Recognition of MazF by a helical minibinder

A phenylalanine one place from the end of the chain was the landmark of this site on MazF, an mRNA interferase from the endosymbiont DhMRE of Dentiscutata heterogama. It belonged to a largely hydrophobic surface of helix and strand, bordered by charged loops. The binder set against it had 72 residues in three helices.

Target sequence: MASGEVKKGEVYLYWIGRKEARGSEIKKIRPGVVVFTDNLNKWNYRFIVAPITKRTKTFLDFEVPVIVNNKEGLAILDQIKTVDKSRLIKKLGKLTEKEMLMIREKIDLVFD

Starting binder: SIEEKAEEIGSLFVEYARESGSESDAKLVAFAAINEVARELRESGSDSAEEFLRRAIAELREEVRALRAANQ

Predicted starting complex, target first:
């Protein structure tokens, strides 16, 4: 479990839990950016995270190019998911304000 | 039903926007819920995920317009 306060824009290595057909959970670890923190105290210790992939050759409507620790990646916005703080393992870095603005603008445009 | 789920997400958007004062945060919360439902439909073998997406996005667009009009 990540210690300290988790802030919007921070990139974490995190657990992605999956259920196999037999009911057991396969845990996968992936980088992701925290795109939302709950300031209303309704979702304490829960965050919305967008996964980051290393595939940089495809630029779809729900993908935003990002750089984390000098490595290129894509934030995948149609795979955002609410996660508990307990799934956030290690801080890898932080996105720029420009990258975060691009993420928010892409989501906003879906509903214009 | 997918209609009920879409309506529930619209209600989530309205409640969150009212309580937070942030249309942008409410959109993000609602978008996460939309994508989670679509993912669940696909994983269950349902072929209704695309129709759900269309309905939920249309419902949310209506709620965004209503919120903006109320704030004029």
């Amino acid at each position: 479990m990540a210690s300290g306060e988790v802030k919007k824009g921070e990139v974490y290595l995190y657990w992605i839990g999956r259920k196999e057909a037999r009911g057991s959970e396969i845990k996968k670890i992936r980088p992701g950016v925290v795109v939302f923190t709950d300031n209303l105290n309704k979702w304490n210790y829960r965050f919305i995270v967008a996964p980051i992939t290393k595939r940089t050759k495809t630029f779809l409507d729900f993908e935003v190019p990002v750089i984390v620790n000098n490595k290129e990646g894509l934030a995948i916005l149609d795979q955002i998911k609410t996660v508990d703080k307990s799934r956030l393992i290690k801080k890898l870095g932080k996105l720029t304000e420009k990258e975060m603005l691009m993420i928010r603008e892409k989501i906003d445009l879906v509903f214009d | 039903s997918i209609e009920e789920k879409a309506e529930e997400i619209g209600s989530l958007f309205v409640e969150y926007a009212r309580e937070s004062g942030s249309e942008s945060d409410a959109k993000l919360v609602a978008f996460a819920a939309i994508n989670e439902v679509a993912r669940e439909l696909r994983e269950s073998g349902s072929d209704s995920a695309e129709e759900f997406l269309r309905r939920a996005i249309a419902e949310l667009r209506e709620e965004v317009r209503a919120l903006r009009a109320a704030n004029q």

The structures were computed, and the effect of each change was inferred from those models, with nothing measured. Each variant was compared with the baseline, the best design up to that point.

At the start, the binder's second helix lay across target F36, I48, I80, I107 and F111. Its third helix met target V110, F111 and D112, and its first reached target F36, D38, L40 and K42.

Introducing A32W brought a decline in predicted binding. Binder A32, in the second helix, had rested against target I48 and I80. With tryptophan there, the complex could not be modelled with confidence. A large, rigid indole probably did not fit where a methyl group had been, and the change was dropped.

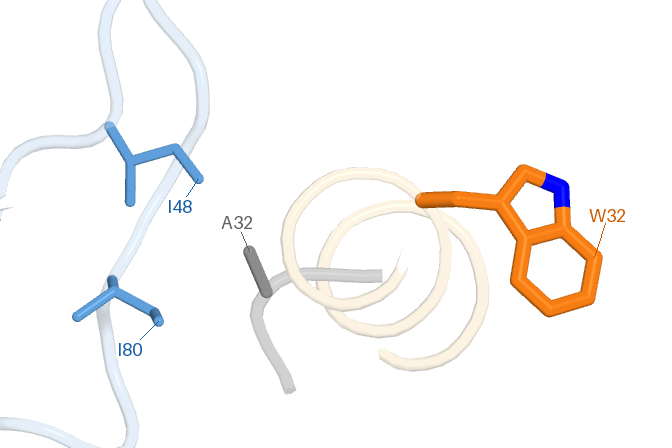
A32W laid onto the baseline pose beside target I48 and I80, with the old side chain gray, the new one orange and target residues blue. Only one of the repeated predictions is pictured each time, with dashes for its possible hydrogen bonds; the text counts only contacts that most of the models share.

In the R61M mutant, predicted binding was diminished. Binder R61, in the third helix, had lain against target F111 and hydrogen-bonded to the backbone of target V110. Methionine gave no reliable pose. It offered a long, flexible chain without a charge, which suggested that nonpolar contact alone was insufficient near the target's acidic terminus. Arginine stayed.

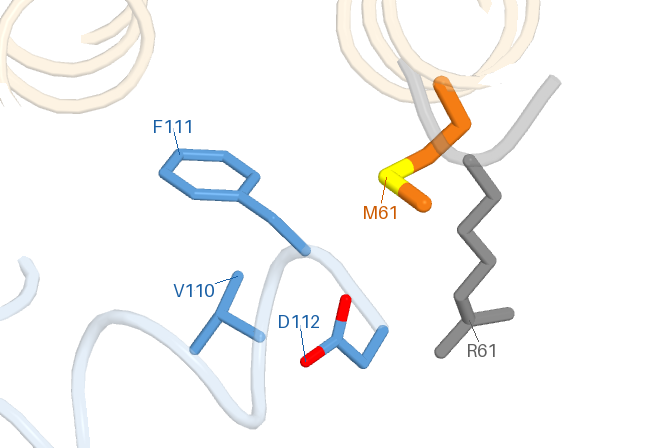
R61M beside target V110, F111 and D112.

With K27Q and V29F included, the binder was expected to underperform the baseline. In the second helix, binder K27 had touched target F111 and formed a salt bridge with target D108, while binder V29 had met target F36 and W43. The new binding mode was uncertain. Either the lost charge or the added bulk could have been responsible, and neither change was kept.

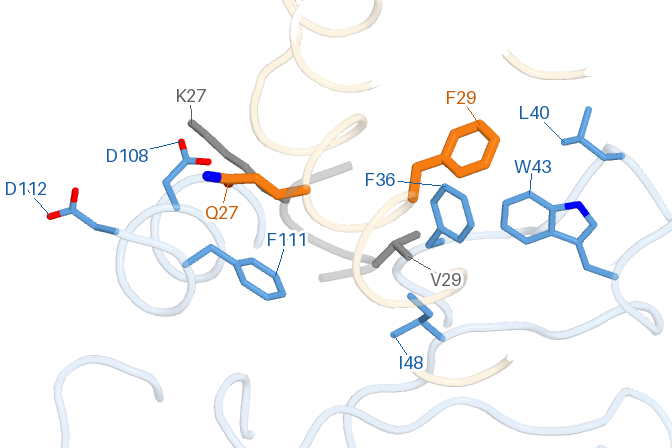
V29F and K27Q with target F36, W43, D108 and F111.

The computed result for A32N was much tighter binding. Asparagine preserved the contacts that alanine had made with target I48 and I80, and added hydrogen bonds to target T82 and the backbone of target K81. A compact amide apparently fitted where tryptophan had not, and could engage the polar groups along this strand. This variant became the baseline.

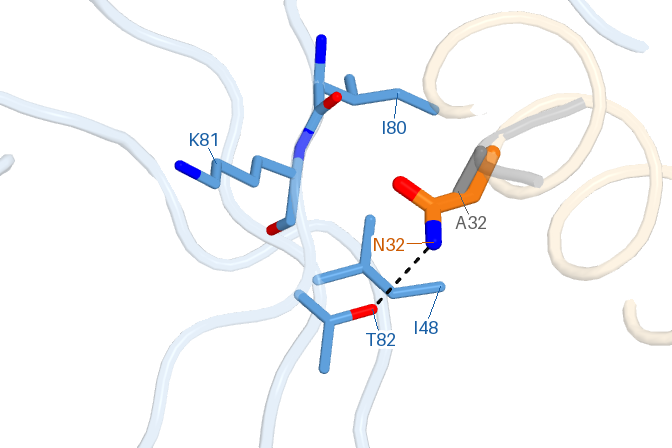
A32N among target I48, I80, K81 and T82.

Judged against that baseline, R61N conferred weaker predicted binding and was set aside. Asparagine still touched target F111, but it exchanged the hydrogen bond to the backbone of target V110 for one to the backbone of target D112, against which it also rested. Binder K27 lost contact with target D108, and binder I34 with target F111. A short, neutral hydrogen-bonding group seemed a poor substitute for a long cation.

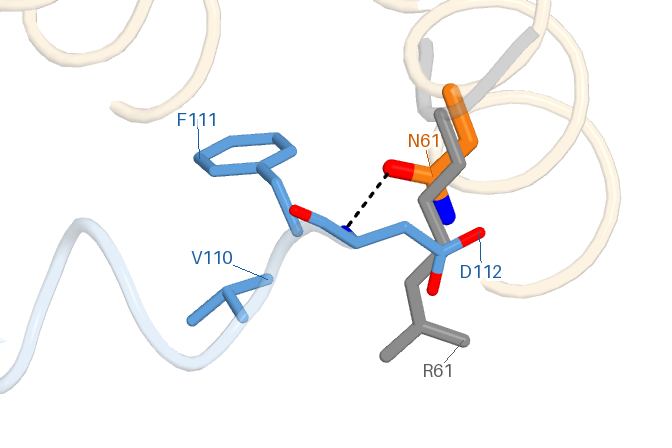
R61N beside target V110, F111 and D112.

For this binder, R61K was essentially neutral in predicted binding. Lysine stayed against target F111 without the bond to target V110, and the contacts of binder S20 with target L40 and binder V29 with target W43 lapsed. Length and positive charge therefore appeared to matter more than that particular hydrogen bond. With no clear gain, arginine was retained.

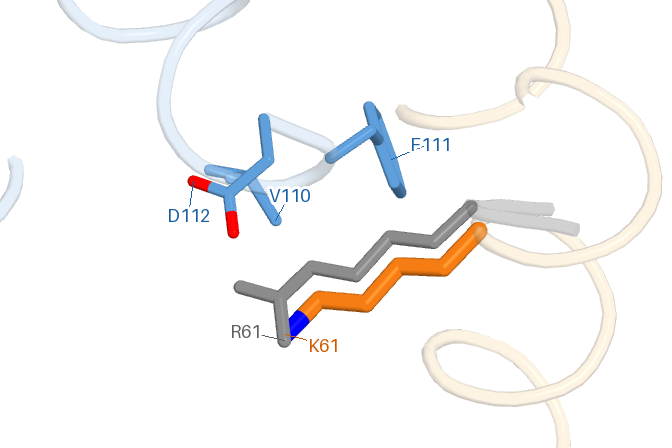
R61K beside target V110, F111 and D112.

Introducing R61Y produced a steep decline in predicted binding. Tyrosine lay against target F111 and D112 but made no bond to target V110. Binder R39 gained contact with target K81, while binder L28 lost target I48 and binder F31 lost target L77. The ring lacked a charge and may also have shifted the neighboring helix, although the contacts did not fully explain so large a loss. It was not kept.

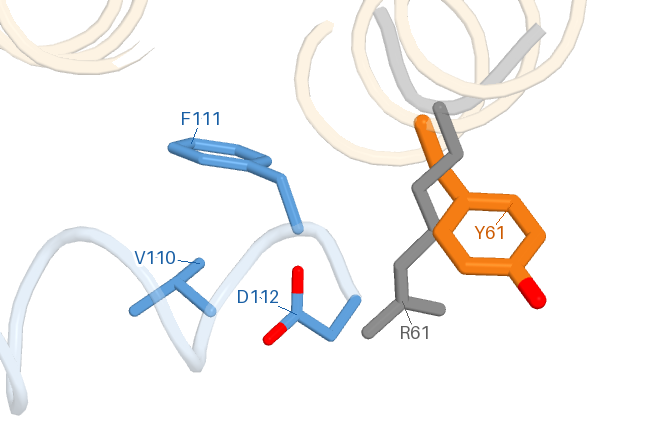
R61Y beside target V110, F111 and D112.

In the L28I mutant, predicted binding was roughly preserved. Binder L28, in the second helix, had touched target V35, F36, I48, R104 and I107, whereas isoleucine reached only I48 and I107. Salt bridges appeared from binder D25 to target K8 and from binder K27 to target D108, perhaps offsetting the reduced packing. Leucine remained in the baseline.

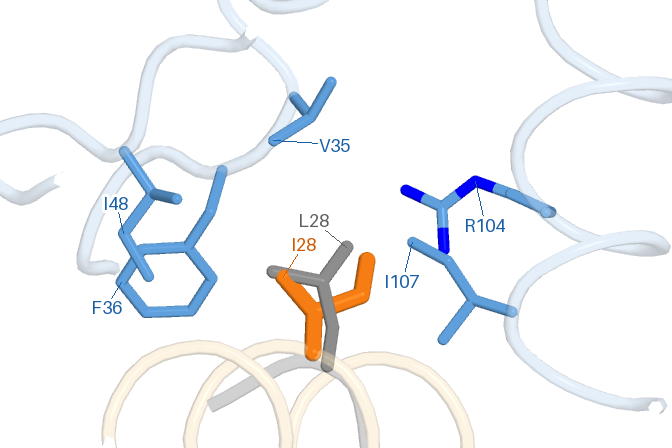
L28I among target V35, F36, I48, R104 and I107.

With F31W included, the binder was expected to outbind the baseline. Binder F31 had projected from the second helix among target F62, L77, I80, I107 and F111. Tryptophan kept most of that packing, extended it to target D78 and V110, and hydrogen-bonded to the backbone of target L77. The pocket apparently had room for a larger ring and a partner for the indole NH, which phenylalanine lacks. The change was carried forward.

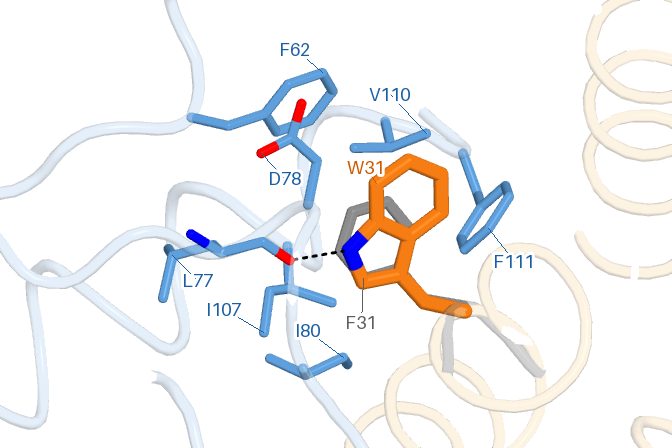
F31W among target F62, L77, D78, I80, I107, V110 and F111.

The computation for D25Q with N32Y gave much weaker binding. Binder D25, early in the second helix, had touched target F36 and paired with the charge of target R104, and binder N32 had bonded to target K81 and T82. No dependable pose emerged. Crowding by tyrosine would agree with the result for tryptophan at position 32, but the simultaneous removal of a salt bridge left the cause unresolved. Both changes were discarded.

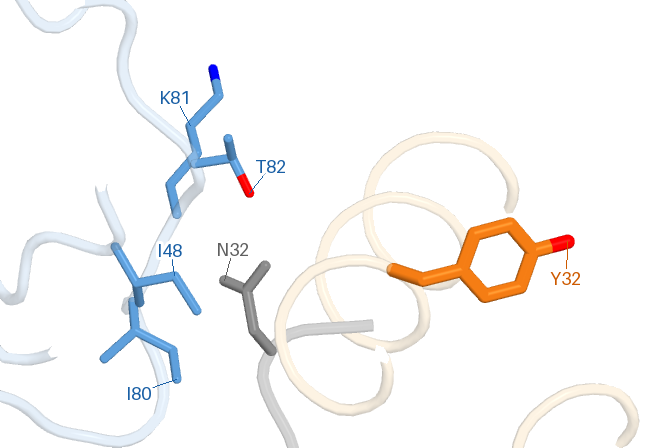
N32Y laid onto the baseline pose beside target I48, I80, K81 and T82.

Relative to the baseline, E36H conferred greatly diminished binding in the prediction. Binder E36, a turn along the helix from position 32, had hydrogen-bonded to both the side chain and the backbone of target T82. The histidine variant could not be placed confidently on the target. A shorter, mostly neutral ring probably could not replace the reach and charge of the carboxylate, so glutamate stayed.

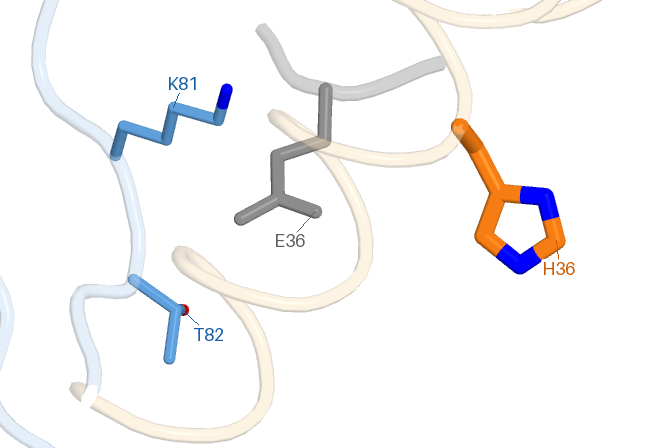
E36H laid onto the baseline pose beside target K81 and T82.

For this binder, N35L together with L60V helped predicted binding. In the second helix, binder N35 had touched target D78, and leucine reached target I80 as well. In the third helix, valine maintained the contact that binder L60 had made with target F111. Binder N32 and E36 lost their bonds to the target backbone, and binder L28 lost contact with target R104. Better nonpolar coverage of I80 was a plausible source of the gain, but neither change was examined alone. Both entered the baseline.

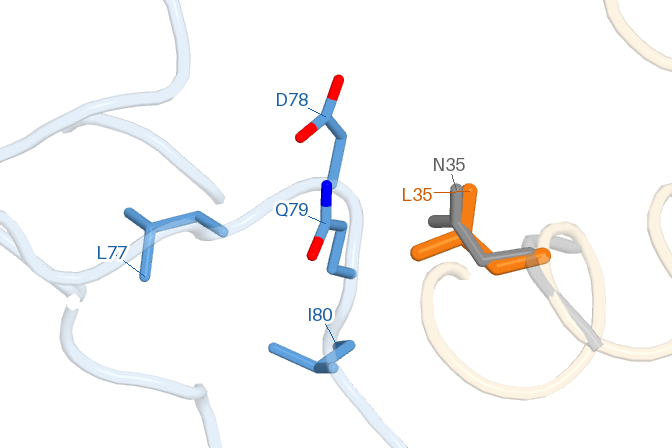
N35L beside target L77, D78, Q79 and I80.

Introducing W31D caused a sharp fall in predicted binding, and no trustworthy model of the complex resulted. Binder W31 had filled the pocket lined by target F62, I80, I107, V110 and F111. Aspartate would have left much of that space empty and put a negative charge among hydrophobic groups, close to target D78. Tryptophan was retained.

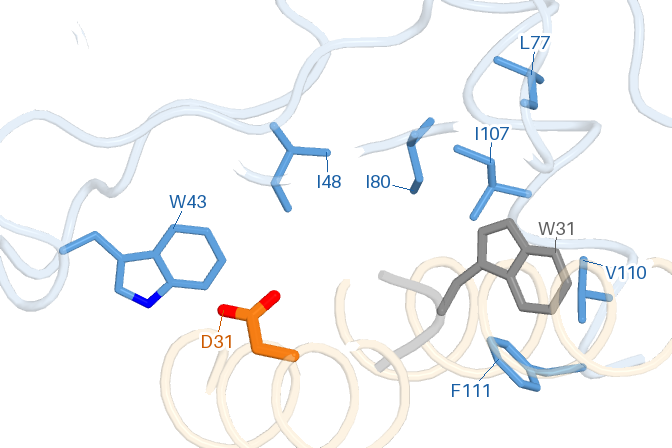
W31D laid onto the baseline pose among target L77, I80, I107, V110 and F111.

In the double mutant S22D and R61K, predicted binding was about unchanged. Binder position 22, in a loop, made no lasting contact with the target as either serine or aspartate. Lysine again kept target F111 and gave up the bond to target V110. New contacts from binder Y16 to target W43 and binder D25 to target K8 brought no evident benefit, and the baseline stood.

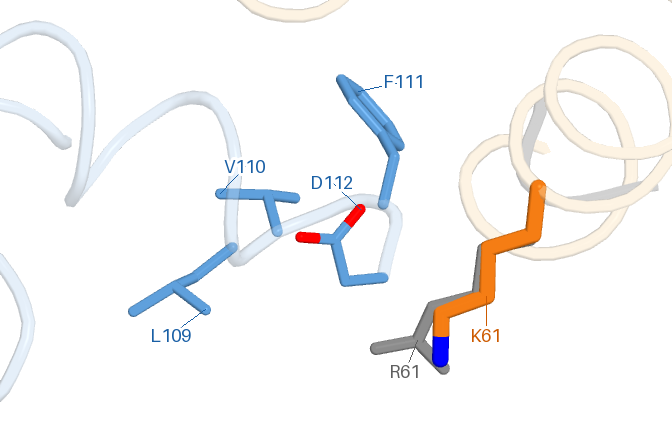
R61K beside target L109, V110, F111 and D112.

With S20L and S24D included, the binder was expected to track the baseline closely. Binder S20, in the first helix, had only grazed target L40, whereas leucine settled against both L40 and F36. Binder S24, at the start of the second helix, had hydrogen-bonded to target R104 and D108. Aspartate formed a salt bridge with the former but faced the like charge of the latter. Binder Y16 also lost its contacts with target F36 and D38. Gains and losses may have cancelled, and neither change was adopted.

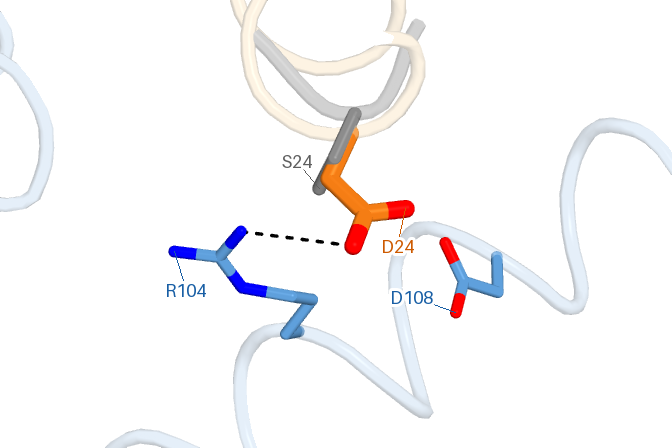
S24D beside target R104 and D108.

Computed on the current baseline, L28I left binding practically unaltered. Where leucine had touched target V35, F36 and I107, isoleucine touched only I107. Binder Y16 gained target W43 and binder D25 paired with target K8, while hydrogen bonds from binder Y16 to target D38 and binder S24 to target D108 disappeared. Either aliphatic shape seemed adequate, and leucine was kept.

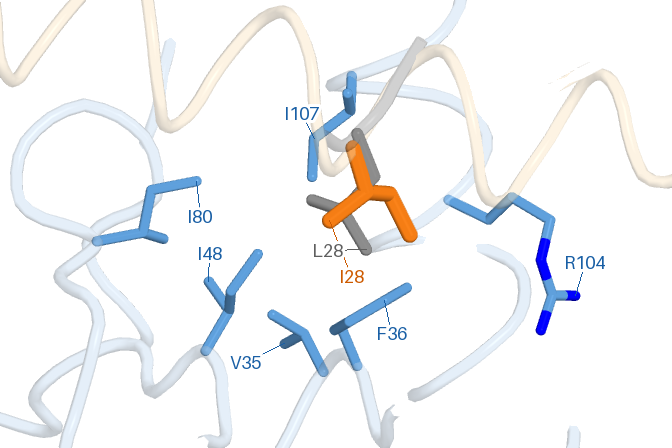
L28I among target V35, F36, I48, I80, R104 and I107.

Judged alone against the same baseline, R61K conferred no appreciable change in predicted binding. Lysine lay on target F111 without bonding to target V110, and the other contacts held. This supported the inference that the backbone bond was dispensable when a long cation remained. The baseline was unchanged.

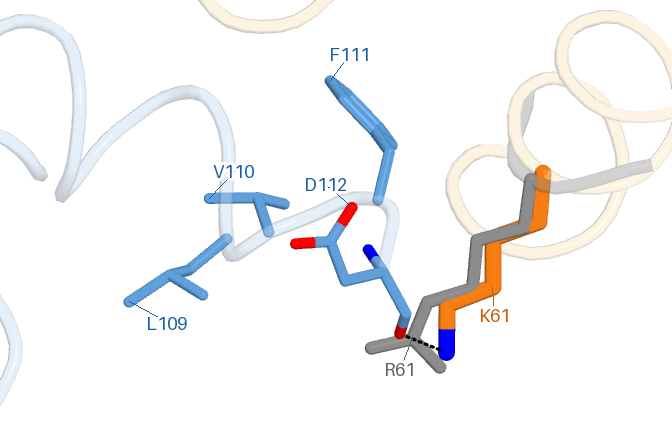
R61K beside target L109, V110, F111 and D112.

For this binder, L28I combined with R61K was predicted to be neutral overall. Isoleucine touched target I48 and I107 but not V35 or F36, and lysine retained only target F111. Binder S24 lost its bonds to target R104 and D108, and binder D25 switched its salt bridge from target R104 to K8. These peripheral polar pairings appeared to be exchangeable. Neither change was carried forward.

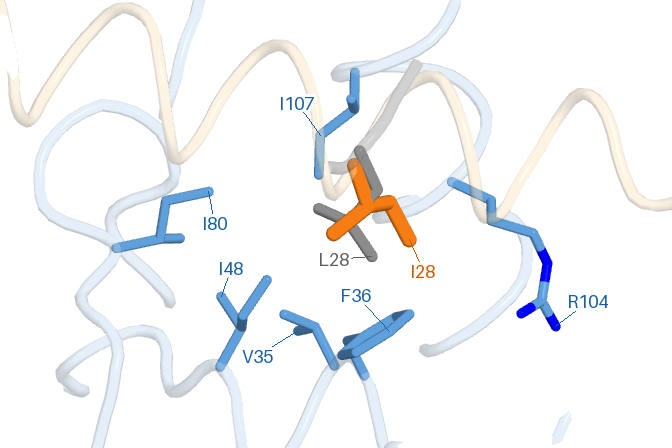
L28I among target V35, F36, I48, I80, R104 and I107.

Introducing A38V gave no real shift in predicted binding. Although binder position 38 lay in the second helix, neither alanine nor valine made sustained contact with the target. The added bulk presumably had nothing there to engage, and alanine stayed.

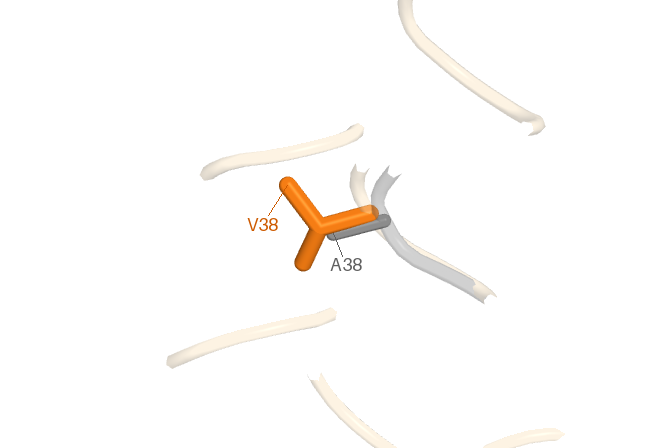
A38V, with no target residue near enough to be drawn.

The best design overall carried F31W, A32N, N35L and L60V. Its interface was modelled with confidence, and it was predicted to bind far better than the starting binder.

Final binder: SIEEKAEEIGSLFVEYARESGSESDAKLVAWNAILEVARELRESGSDSAEEFLRRAIAEVREEVRALRAANQ

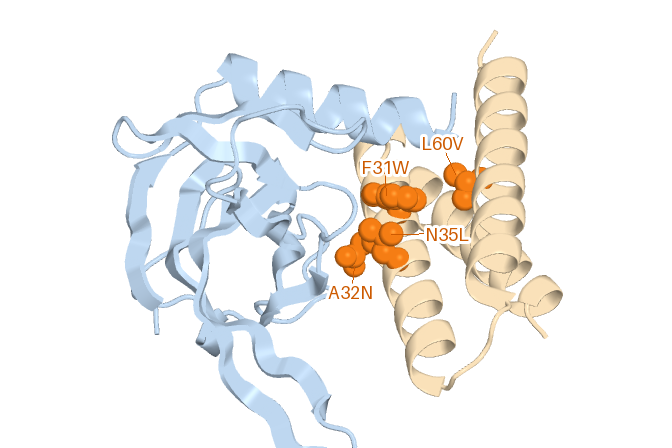
The final complex, with the target pale blue, the binder pale orange and the side chains that differ from the start as orange spheres.

Against this target, the predictions favored an interface carried by the binder's second helix. Position 31 called for a large aromatic residue, preferably tryptophan, to fill the pocket around target F62, I80, I107 and F111 and bond to the backbone of L77. Position 32 called for a compact polar residue, with asparagine fitting against target I48 and I80 and bonding to T82. Leucine or isoleucine served at position 28, beside target I107. Leucine at 35 and valine at 60 were favored as a pair, meeting target I80 and F111 respectively. Position 61 needed a long, positively charged side chain, arginine or lysine, lying against target F111.

The predictions disfavored aspartate at binder position 31, bulky rings at 32, and the neutral residues tried at 61. They also preferred glutamate to histidine at 36, although that glutamate was not among the final design's steady contacts. K27Q with V29F, and D25Q with N32Y, were unfavorable as pairs. Changes at the rim, at binder positions 20 and 24, or away from the target, at 22 and 38, offered no predicted advantage.